Fitting an antibody to a charged and nonpolar surface of a Priestia monooxygenase

This site on a monooxygenase from Priestia posed a problem of mixed chemistry. Its helices and strands carried acids (E59, E60, E92) and lysines (K79, K89, K90) along with nonpolar side chains (I4, F71, V72, V75). Covering nonpolar groups is generally favorable, but covering a charge strips away water that the binder must somehow replace.

The target sequence: MIGIEAKMVVREDKREEFLQEAKALIAGTRNEEGNISYTLFESTENKNEFLMLEEWKDEEAVAFHNGAPHFVAFVGKAKELLAGPLQAKKFEKNV

The starting antibody Fv, the first baseline: VH: QVQLVQSGAEVKKPGASVKVSCKAFGYTFTDAKIHWVRQAPGQGLEWVGWIDANSGKTNYAQKFQGRVTMTRDTSISTAYMELSRLRSDDTAVYYCARQPYPSVGLDIWGQGTMVTVSS VL: DIQMTQSPSSVSASVGDRVTIACRASESINYALNWYQQRPGKAPQLLIYAATLLESGVPSRFSGSGSGTDFTLTINSLQPEDFATYYCQQFRSLRRTFGGGTKLEIK

Backbone model:
Amino acid sequence: MIGIEAKMVVREDKREEFLQEAKALIAGTRNEEGNISYTLFESTENKNEFLMLEEWKDEEAVAFHNGAPHFVAFVGKAKELLAGPLQAKKFEKNV
Amino acid sequence: QVQLVQSGAEVKKPGASVKVSCKAFGYTFTDAKIHWVRQAPGQGLEWVGWIDANSGKTNYAQKFQGRVTMTRDTSISTAYMELSRLRSDDTAVYYCARQPYPSVGLDIWGQGTMVTVSS
Amino acid sequence: DIQMTQSPSSVSASVGDRVTIACRASESINYALNWYQQRPGKAPQLLIYAATLLESGVPSRFSGSGSGTDFTLTINSLQPEDFATYYCQQFRSLRRTFGGGTKLEIK
């Protein structure tokens, strides 16, 4: 089981567009066989700071996701929406 | 700044083994996979395998299963590839390359290590 | 293993030309394809990842297209530094494979 935390800082004037694109990304991702969970959170202290909390069955599930059309479409838009590069950390779960 | 530095050229006889090192600088070694890719003289790129620097898990191309072993030493930020039972068609430049998590591309490559196998 | 077939194996072109290079997968790989450039005597460099996304620092004259089994790298208005060999690589499988390469030569 692989956990991923993906932090995204969204440009102030792009919040609504980001949320629309994220809805499409989340819907497509949750339909992937290897996705266990995929949930977007926003910081209560810092508006437009978002975290995608992800759980994946294995490395093969992540590889499939990274080449999936909904993910590639989102990443292609992210340069226009984010204030800086996406920051991600991987965690392996033994439980 | 970010770079991978490989060990020097090797000349080996058929049947021997070679161990190539790849030392990482300028990033957190355990945040990436290290891939090994070889290129015979005048030929294309051939993927050998990867090692996850964090877990030590490996994945090898079918062609090299049973002959290649990839390891790493996280204390010195170094990955290794050992290829055994060498034959003349193993003569190639061997590259290490970084796949930083969560990226899918090999963004930083070592300078390459020439391994020559001859009688 | 997923096999990647590149065409043509070589192409001659002039500075300023538009060039396309094809890559075909033996099975559908969605967008799981990267493109690399290798200049003579140098290590490869990543150009495009996930079929269509330009790597940071890569000139906008490079573009990638396609999905599924058929992919194209396009170079608009060739520059002298673009004469190199280009490789595709699939990442749909944990066991990655490269295409055979396309050598782009100056006419």
């Amino acid at each position: 089981m692989i956990g991923i935390e993906a932090k995204m800082v969204v440009r102030e004037d792009k919040r609504e567009e980001f949320l629309q694109e994220a809805k499409a990304l989340i819907a497509g991702t949750r339909n992937e066989e290897g996705n266990i969970s995929y949930t977007l959170f926003e910081s209560t202290e810092n508006k437009n700071e978002f975290l995608m909390l992800e759980e994946w069955k294995d490395e093969e599930a992540v590889a499939f996701h990274n080449g999936a059309p909904h993910f590639v479409a989102f990443v292609g838009k992210a340069k226009e929406l984010l204030a800086g590069p996406l920051q991600a950390k991987k965690f392996e779960k033994n439980v | 700044q970010v770079q991978l530095v490989q060990s020097g050229a090797e000349v080996k006889k058929p049947g021997a083994s070679v161990k190539v090192s790849c030392k990482a600088f300028g990033y957190t070694f355990t945040d990436a996979k290290i891939h090994w890719v070889r290129q015979a003289p005048g030929q294309g790129l051939e993927w050998v395998g990867w090692i996850d620097a964090n877990s030590g898990k490996t994945n090898y191309a079918q062609k090299f299963q049973g002959r290649v072993t990839m390891t790493r030493d996280t204390s010195i930020s170094t990955a290794y590839m050992e290829l055994s039972r060498l034959r003349s068609d193993d003569t190639a430049v061997y590259y290490c390359a970084r796949q930083p998590y969560p990226s899918v591309g090999l963004d930083i490559w070592g300078q390459g290590t020439m391994v020559t196998v001859s009688s | 293993d997923i096999q990647m077939t590149q065409s043509p194996s070589s192409v001659s072109a002039s500075v300023g030309d538009r060039v396309t290079i094809a890559c075909r997968a033996s099975e559908s790989i969605n967008y799981a394809l990267n493109w690399y450039q290798q200049r003579p005597g140098k290590a490869p460099q990543l150009l495009i990842y996930a079929a269509t996304l330009l790597e940071s620092g890569v000139p906008s004259r490079f573009s990638g297209s396609g999905s599924g089994t058929d992919f194209t790298l396009t170079i608009n208005s060739l520059q002298p530094e673009d004469f190199a060999t280009y490789y595709c690589q699939q990442f749909r499988s944990l066991r990655r494979t490269f295409g055979g390469g396309t050598k782009l030569e100056i006419k």

Numbering runs sequentially along each chain; binder residues are marked VH or VL, and unmarked residues belong to the target. All structures and binding effects described here were predicted by computation, not measured.

The first mutant carried VH K33Y, replacing a CDR-H1 lysine that formed a salt bridge with E59 but lay near the like charge of K90. It gave a predicted gain and became the baseline. The tyrosine hydrogen-bonded to both residues, suggesting that a neutral hydroxyl suited this pair of opposite charges better than a cation did.

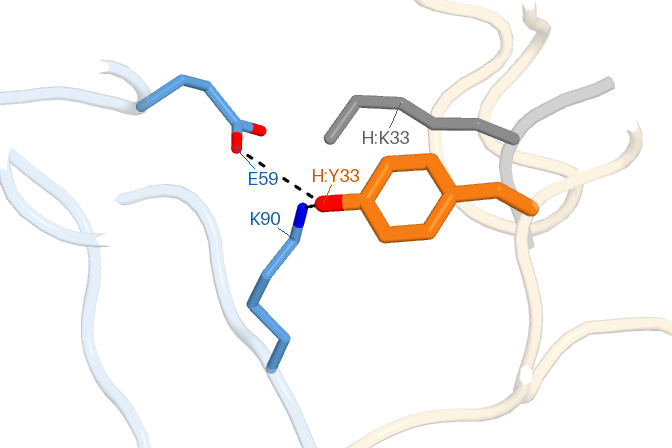
VH K33Y is shown with E59 and K90, the old side chain in gray, the new in orange and target residues in blue. Each close-up shows one of several predicted models, with close polar atoms joined by dashes; the text counts only contacts that most of the models share.

VL L94R altered a CDR-L3 leucine that rested against E59 and E60. This mutant scored below the baseline and was dropped. Arginine kept the E59 contact and made a backbone hydrogen bond with E60, but no salt bridge, so its charge may have gone poorly compensated.

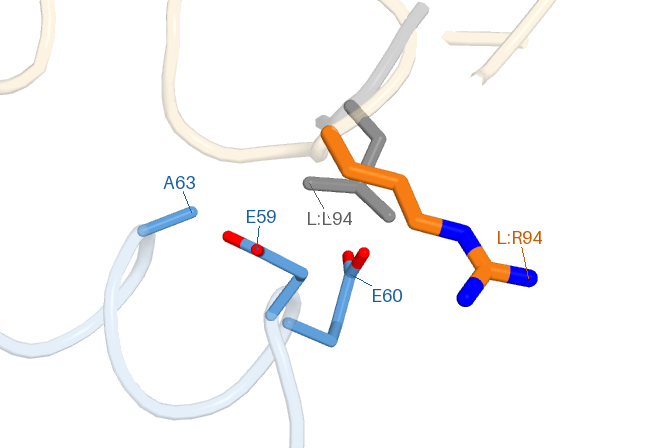
VL L94R is shown with E59, E60 and A63.

VH Y101F came with VL F91M. The CDR-H3 tyrosine had touched K90, and the CDR-L3 phenylalanine N66 and G67. The prediction hardly moved, and the baseline stayed. VH F101 still met K90, while VL M91 only grazed A63 and N66, hinting that neither the lost hydroxyl nor the lost ring was essential.

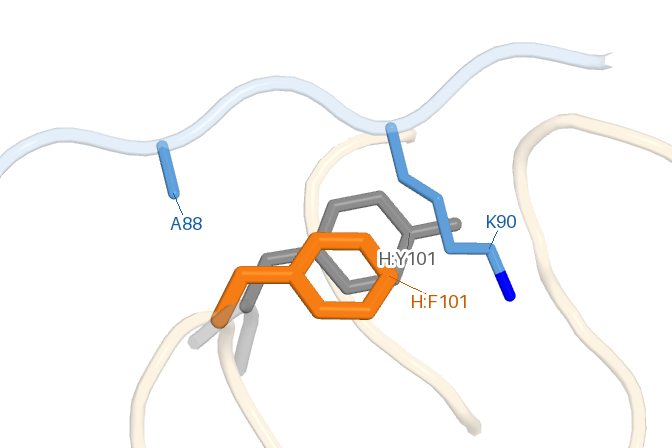
VH Y101F is shown with A88 and K90.

VH D52N neutralized a CDR-H2 aspartate that paired with K90 while sitting near the acidic E59. A predicted loss followed, so the aspartate was kept. Asparagine lost the salt bridge and merely brushed E59; the attraction had probably outweighed the repulsion.

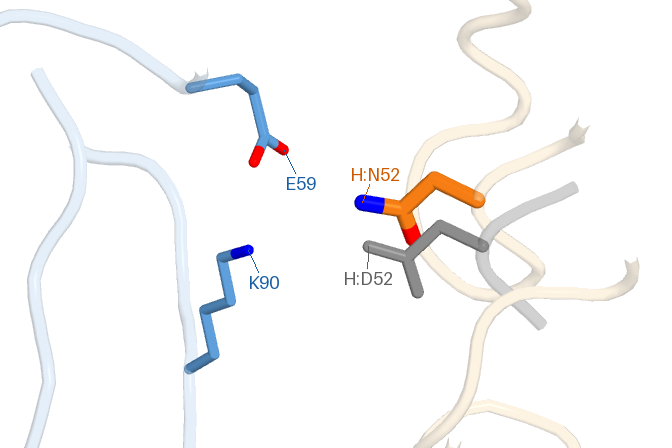
VH D52N is shown with E59 and K90.

VL Y31R replaced a CDR-L1 tyrosine that lay against G67, P69 and V72 and shared a backbone hydrogen bond with G67. It scored below the baseline and was set aside. Arginine preserved the bond and the P69 and V72 contacts, but its charge probably suited this nonpolar patch poorly.

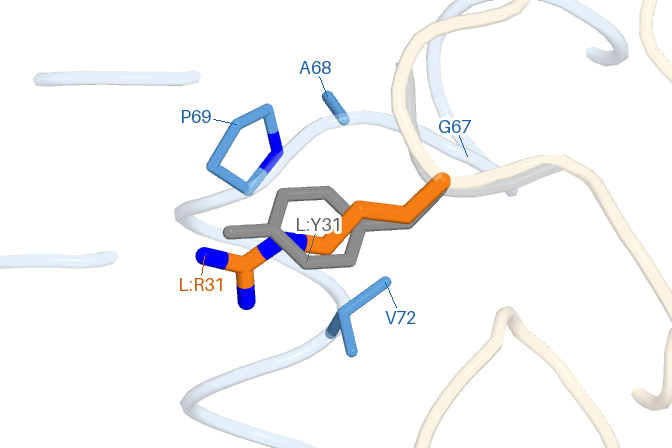
VL Y31R is shown with G67, A68, P69 and V72.

VL Y31L put leucine in place of the same tyrosine. It scored level with the baseline, which was retained. Leucine touched the same residues as arginine had, supporting the inference that charge, more than removal of the ring, caused the earlier loss.

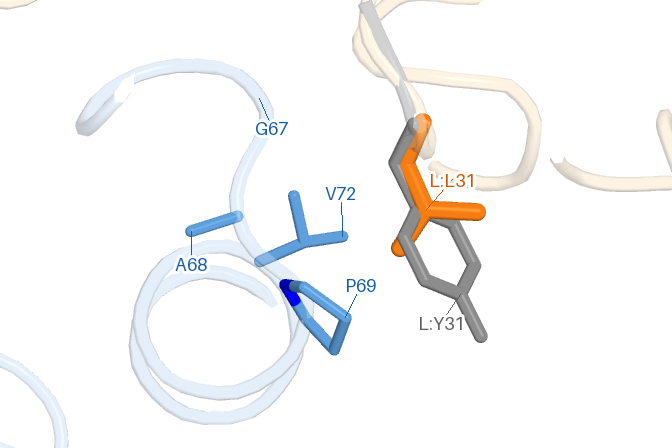
VL Y31L is shown with G67, A68, P69 and V72.

VL Y31I was combined with VL N30L, at an asparagine that skimmed F64, G67, A68 and P69. The predicted loss was large, and both were discarded. The complex could not be modelled reliably, so contacts offered no explanation, and neither edit could be blamed alone.

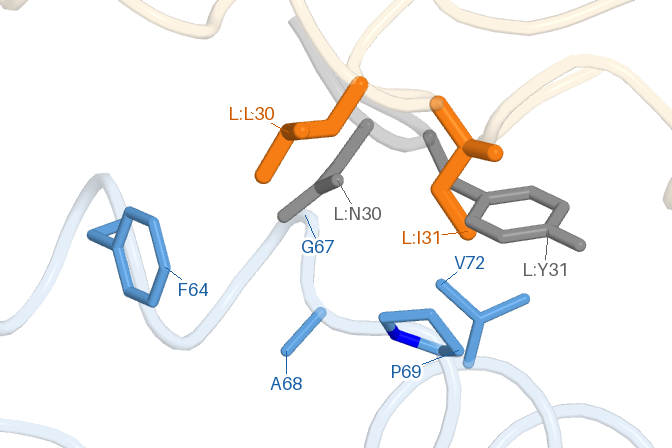
VL N30L and VL Y31I are shown with F64, G67, P69 and V72.

VL R92M exchanged a CDR-L3 arginine that leaned on F64. The outcome was essentially unchanged, and arginine stayed. Methionine also met F64, suggesting that a long side chain could serve there with or without charge.

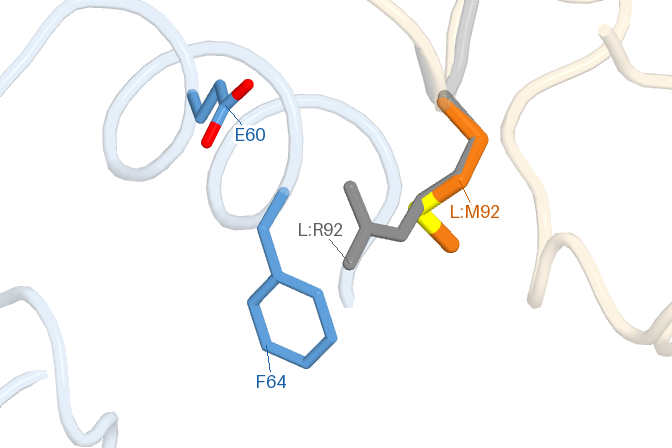
VL R92M is shown with E60 and F64.

VH P102L and VL T52I changed a CDR-H3 proline touching L86 and A88 and a CDR-L2 threonine that scarcely reached V72. The pair scored above the baseline and replaced it. Leucine added I4 and A6 to the proline's contacts, and isoleucine settled against V72. Both plausibly buried more nonpolar surface, though their contributions were not separated.

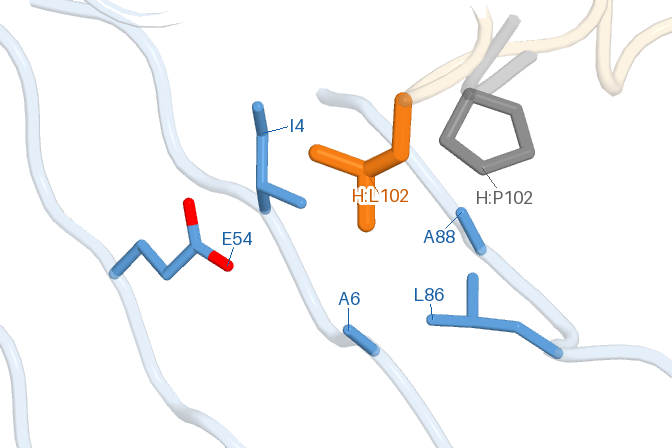
VH P102L is shown with I4, A6, L86 and A88.

VH L102V shortened that leucine, while VH S103I replaced a serine in faint contact with N66. No clear change was predicted, and neither edit was kept. Valine reached only L86 and A88, and isoleucine found no steady partner. The contacts did not explain why giving up I4 and A6 cost so little.

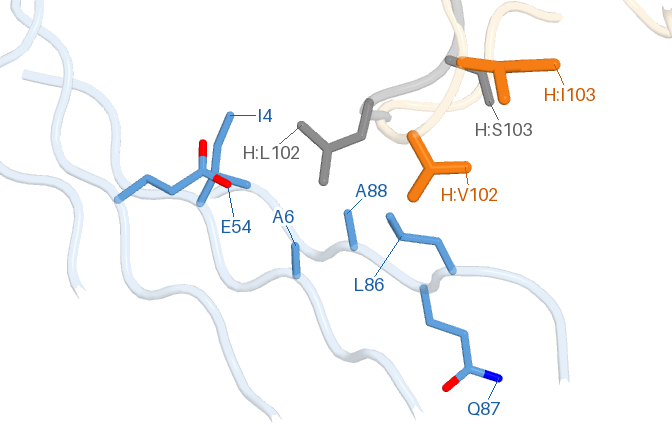
VH L102V and VH S103I are shown with I4, A6, L86 and A88.

VH V104Y and VL L94Y placed tyrosines where valine had touched N66 and leucine E59 and E60. The mutant scored far below the baseline and was rejected. VH Y104 additionally reached F71 and V75, and VL Y94 kept both acids, but VL L54 lost its backbone hydrogen bond with K79. Bulk at either position may have shifted the antibody on the target.

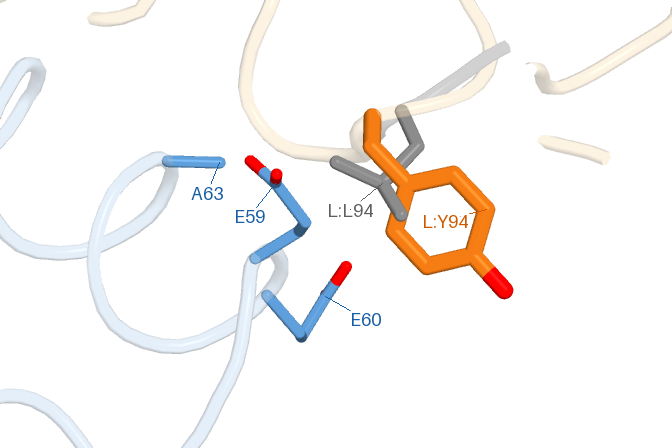
VL L94Y is shown with E59, E60 and A63.

VH L102M, at the leucine covering I4, A6, L86 and A88, was paired with VL L94R, at the leucine against E59 and E60. The result was a predicted loss, leaving the baseline in place. Methionine touched I4, F71 and A88, and arginine now formed a salt bridge with E60. Having also lost on its own, arginine was the likelier cause despite that bridge.

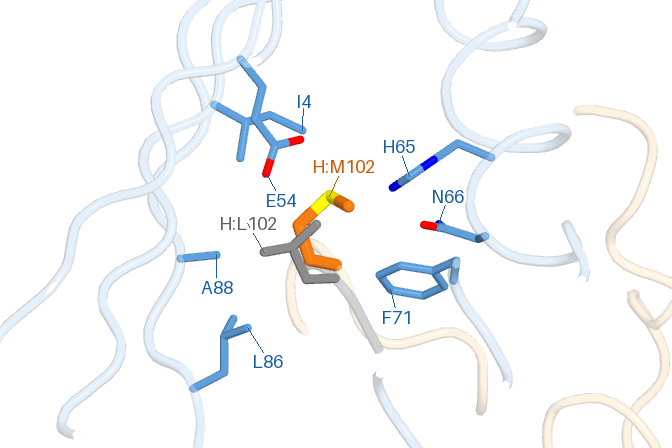
VH L102M is shown with I4, F71, L86 and A88.

VL F91A removed the ring that lay on N66 and G67. It brought a predicted gain and was carried forward. Alanine only grazed A63, but VH L102 traded L86 for F71, and VH K57 came against E59. The extra room may have let the antibody settle differently, as the larger methionine tried earlier perhaps could not.

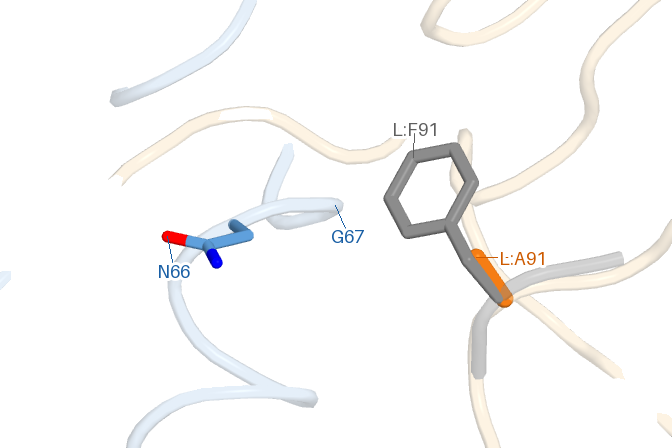
VL F91A is shown with N66 and G67.

VL I52Y enlarged the isoleucine resting on V72. This mutant roughly tied with the baseline and was not adopted. Tyrosine likewise met only V72, so its ring apparently added little.

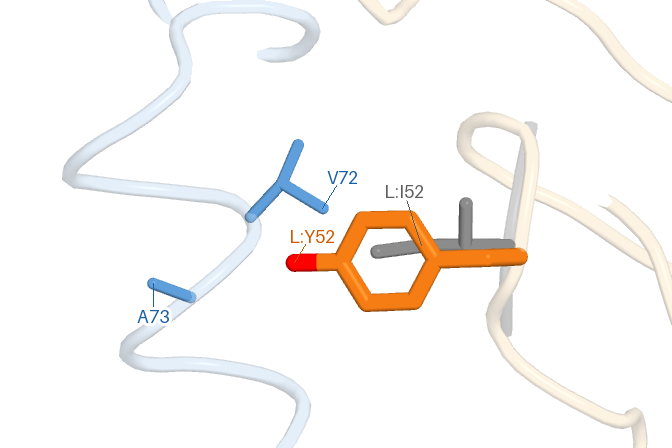
VL I52Y is shown with V72 and A73.

VL Y49R changed a framework tyrosine that lightly touched V75 and K79. Neither gain nor loss was evident, and tyrosine remained. Arginine just brushed V75, consistent with a tolerant position at the rim.

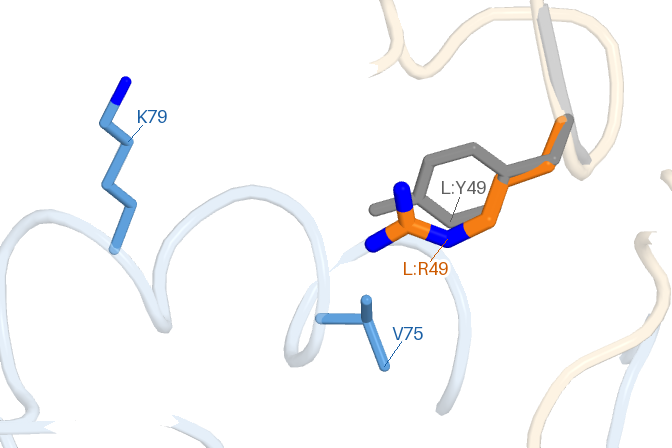
VL Y49R is shown with V75 and K79.

The best design combined VH K33Y, VH P102L, VL T52I and VL F91A. It scored far above the start, and its interface was predicted with confidence.

Its sequence: VH: QVQLVQSGAEVKKPGASVKVSCKAFGYTFTDAYIHWVRQAPGQGLEWVGWIDANSGKTNYAQKFQGRVTMTRDTSISTAYMELSRLRSDDTAVYYCARQPYLSVGLDIWGQGTMVTVSS VL: DIQMTQSPSSVSASVGDRVTIACRASESINYALNWYQQRPGKAPQLLIYAAILLESGVPSRFSGSGSGTDFTLTINSLQPEDFATYYCQQARSLRRTFGGGTKLEIK

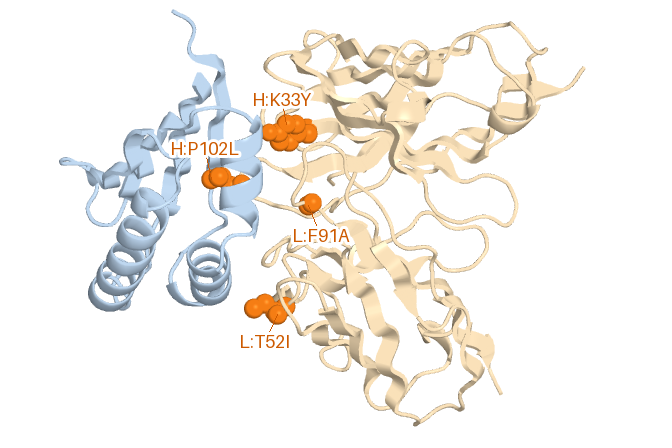
The whole final complex is shown with the target pale blue, the binder pale orange and side chains that differ from the start as orange spheres.

Around the target's charges, the predictions favored a neutral hydrogen-bonding tyrosine at VH 33, between E59 and K90, and an acid at VH 52, facing K90. The final model also paired VH D31 with K89, VH K57 with E59 and E92, and VL R92 with E60, although the first two were never varied and the last tolerated methionine.

On the nonpolar patches, they favored hydrophobic side chains at VH 102, near I4, F71 and A88, and at VL 52, against V72, two changes that gained as a pair. They also favored tyrosine or leucine at VL 31, with its backbone bonded to G67, a small residue at VL 91, and leucine at VL 94. They argued against arginine at VL 31 or VL 94, neutralizing VH 52, combining VL L30 with VL I31, and placing tyrosines together at VH 104 and VL 94.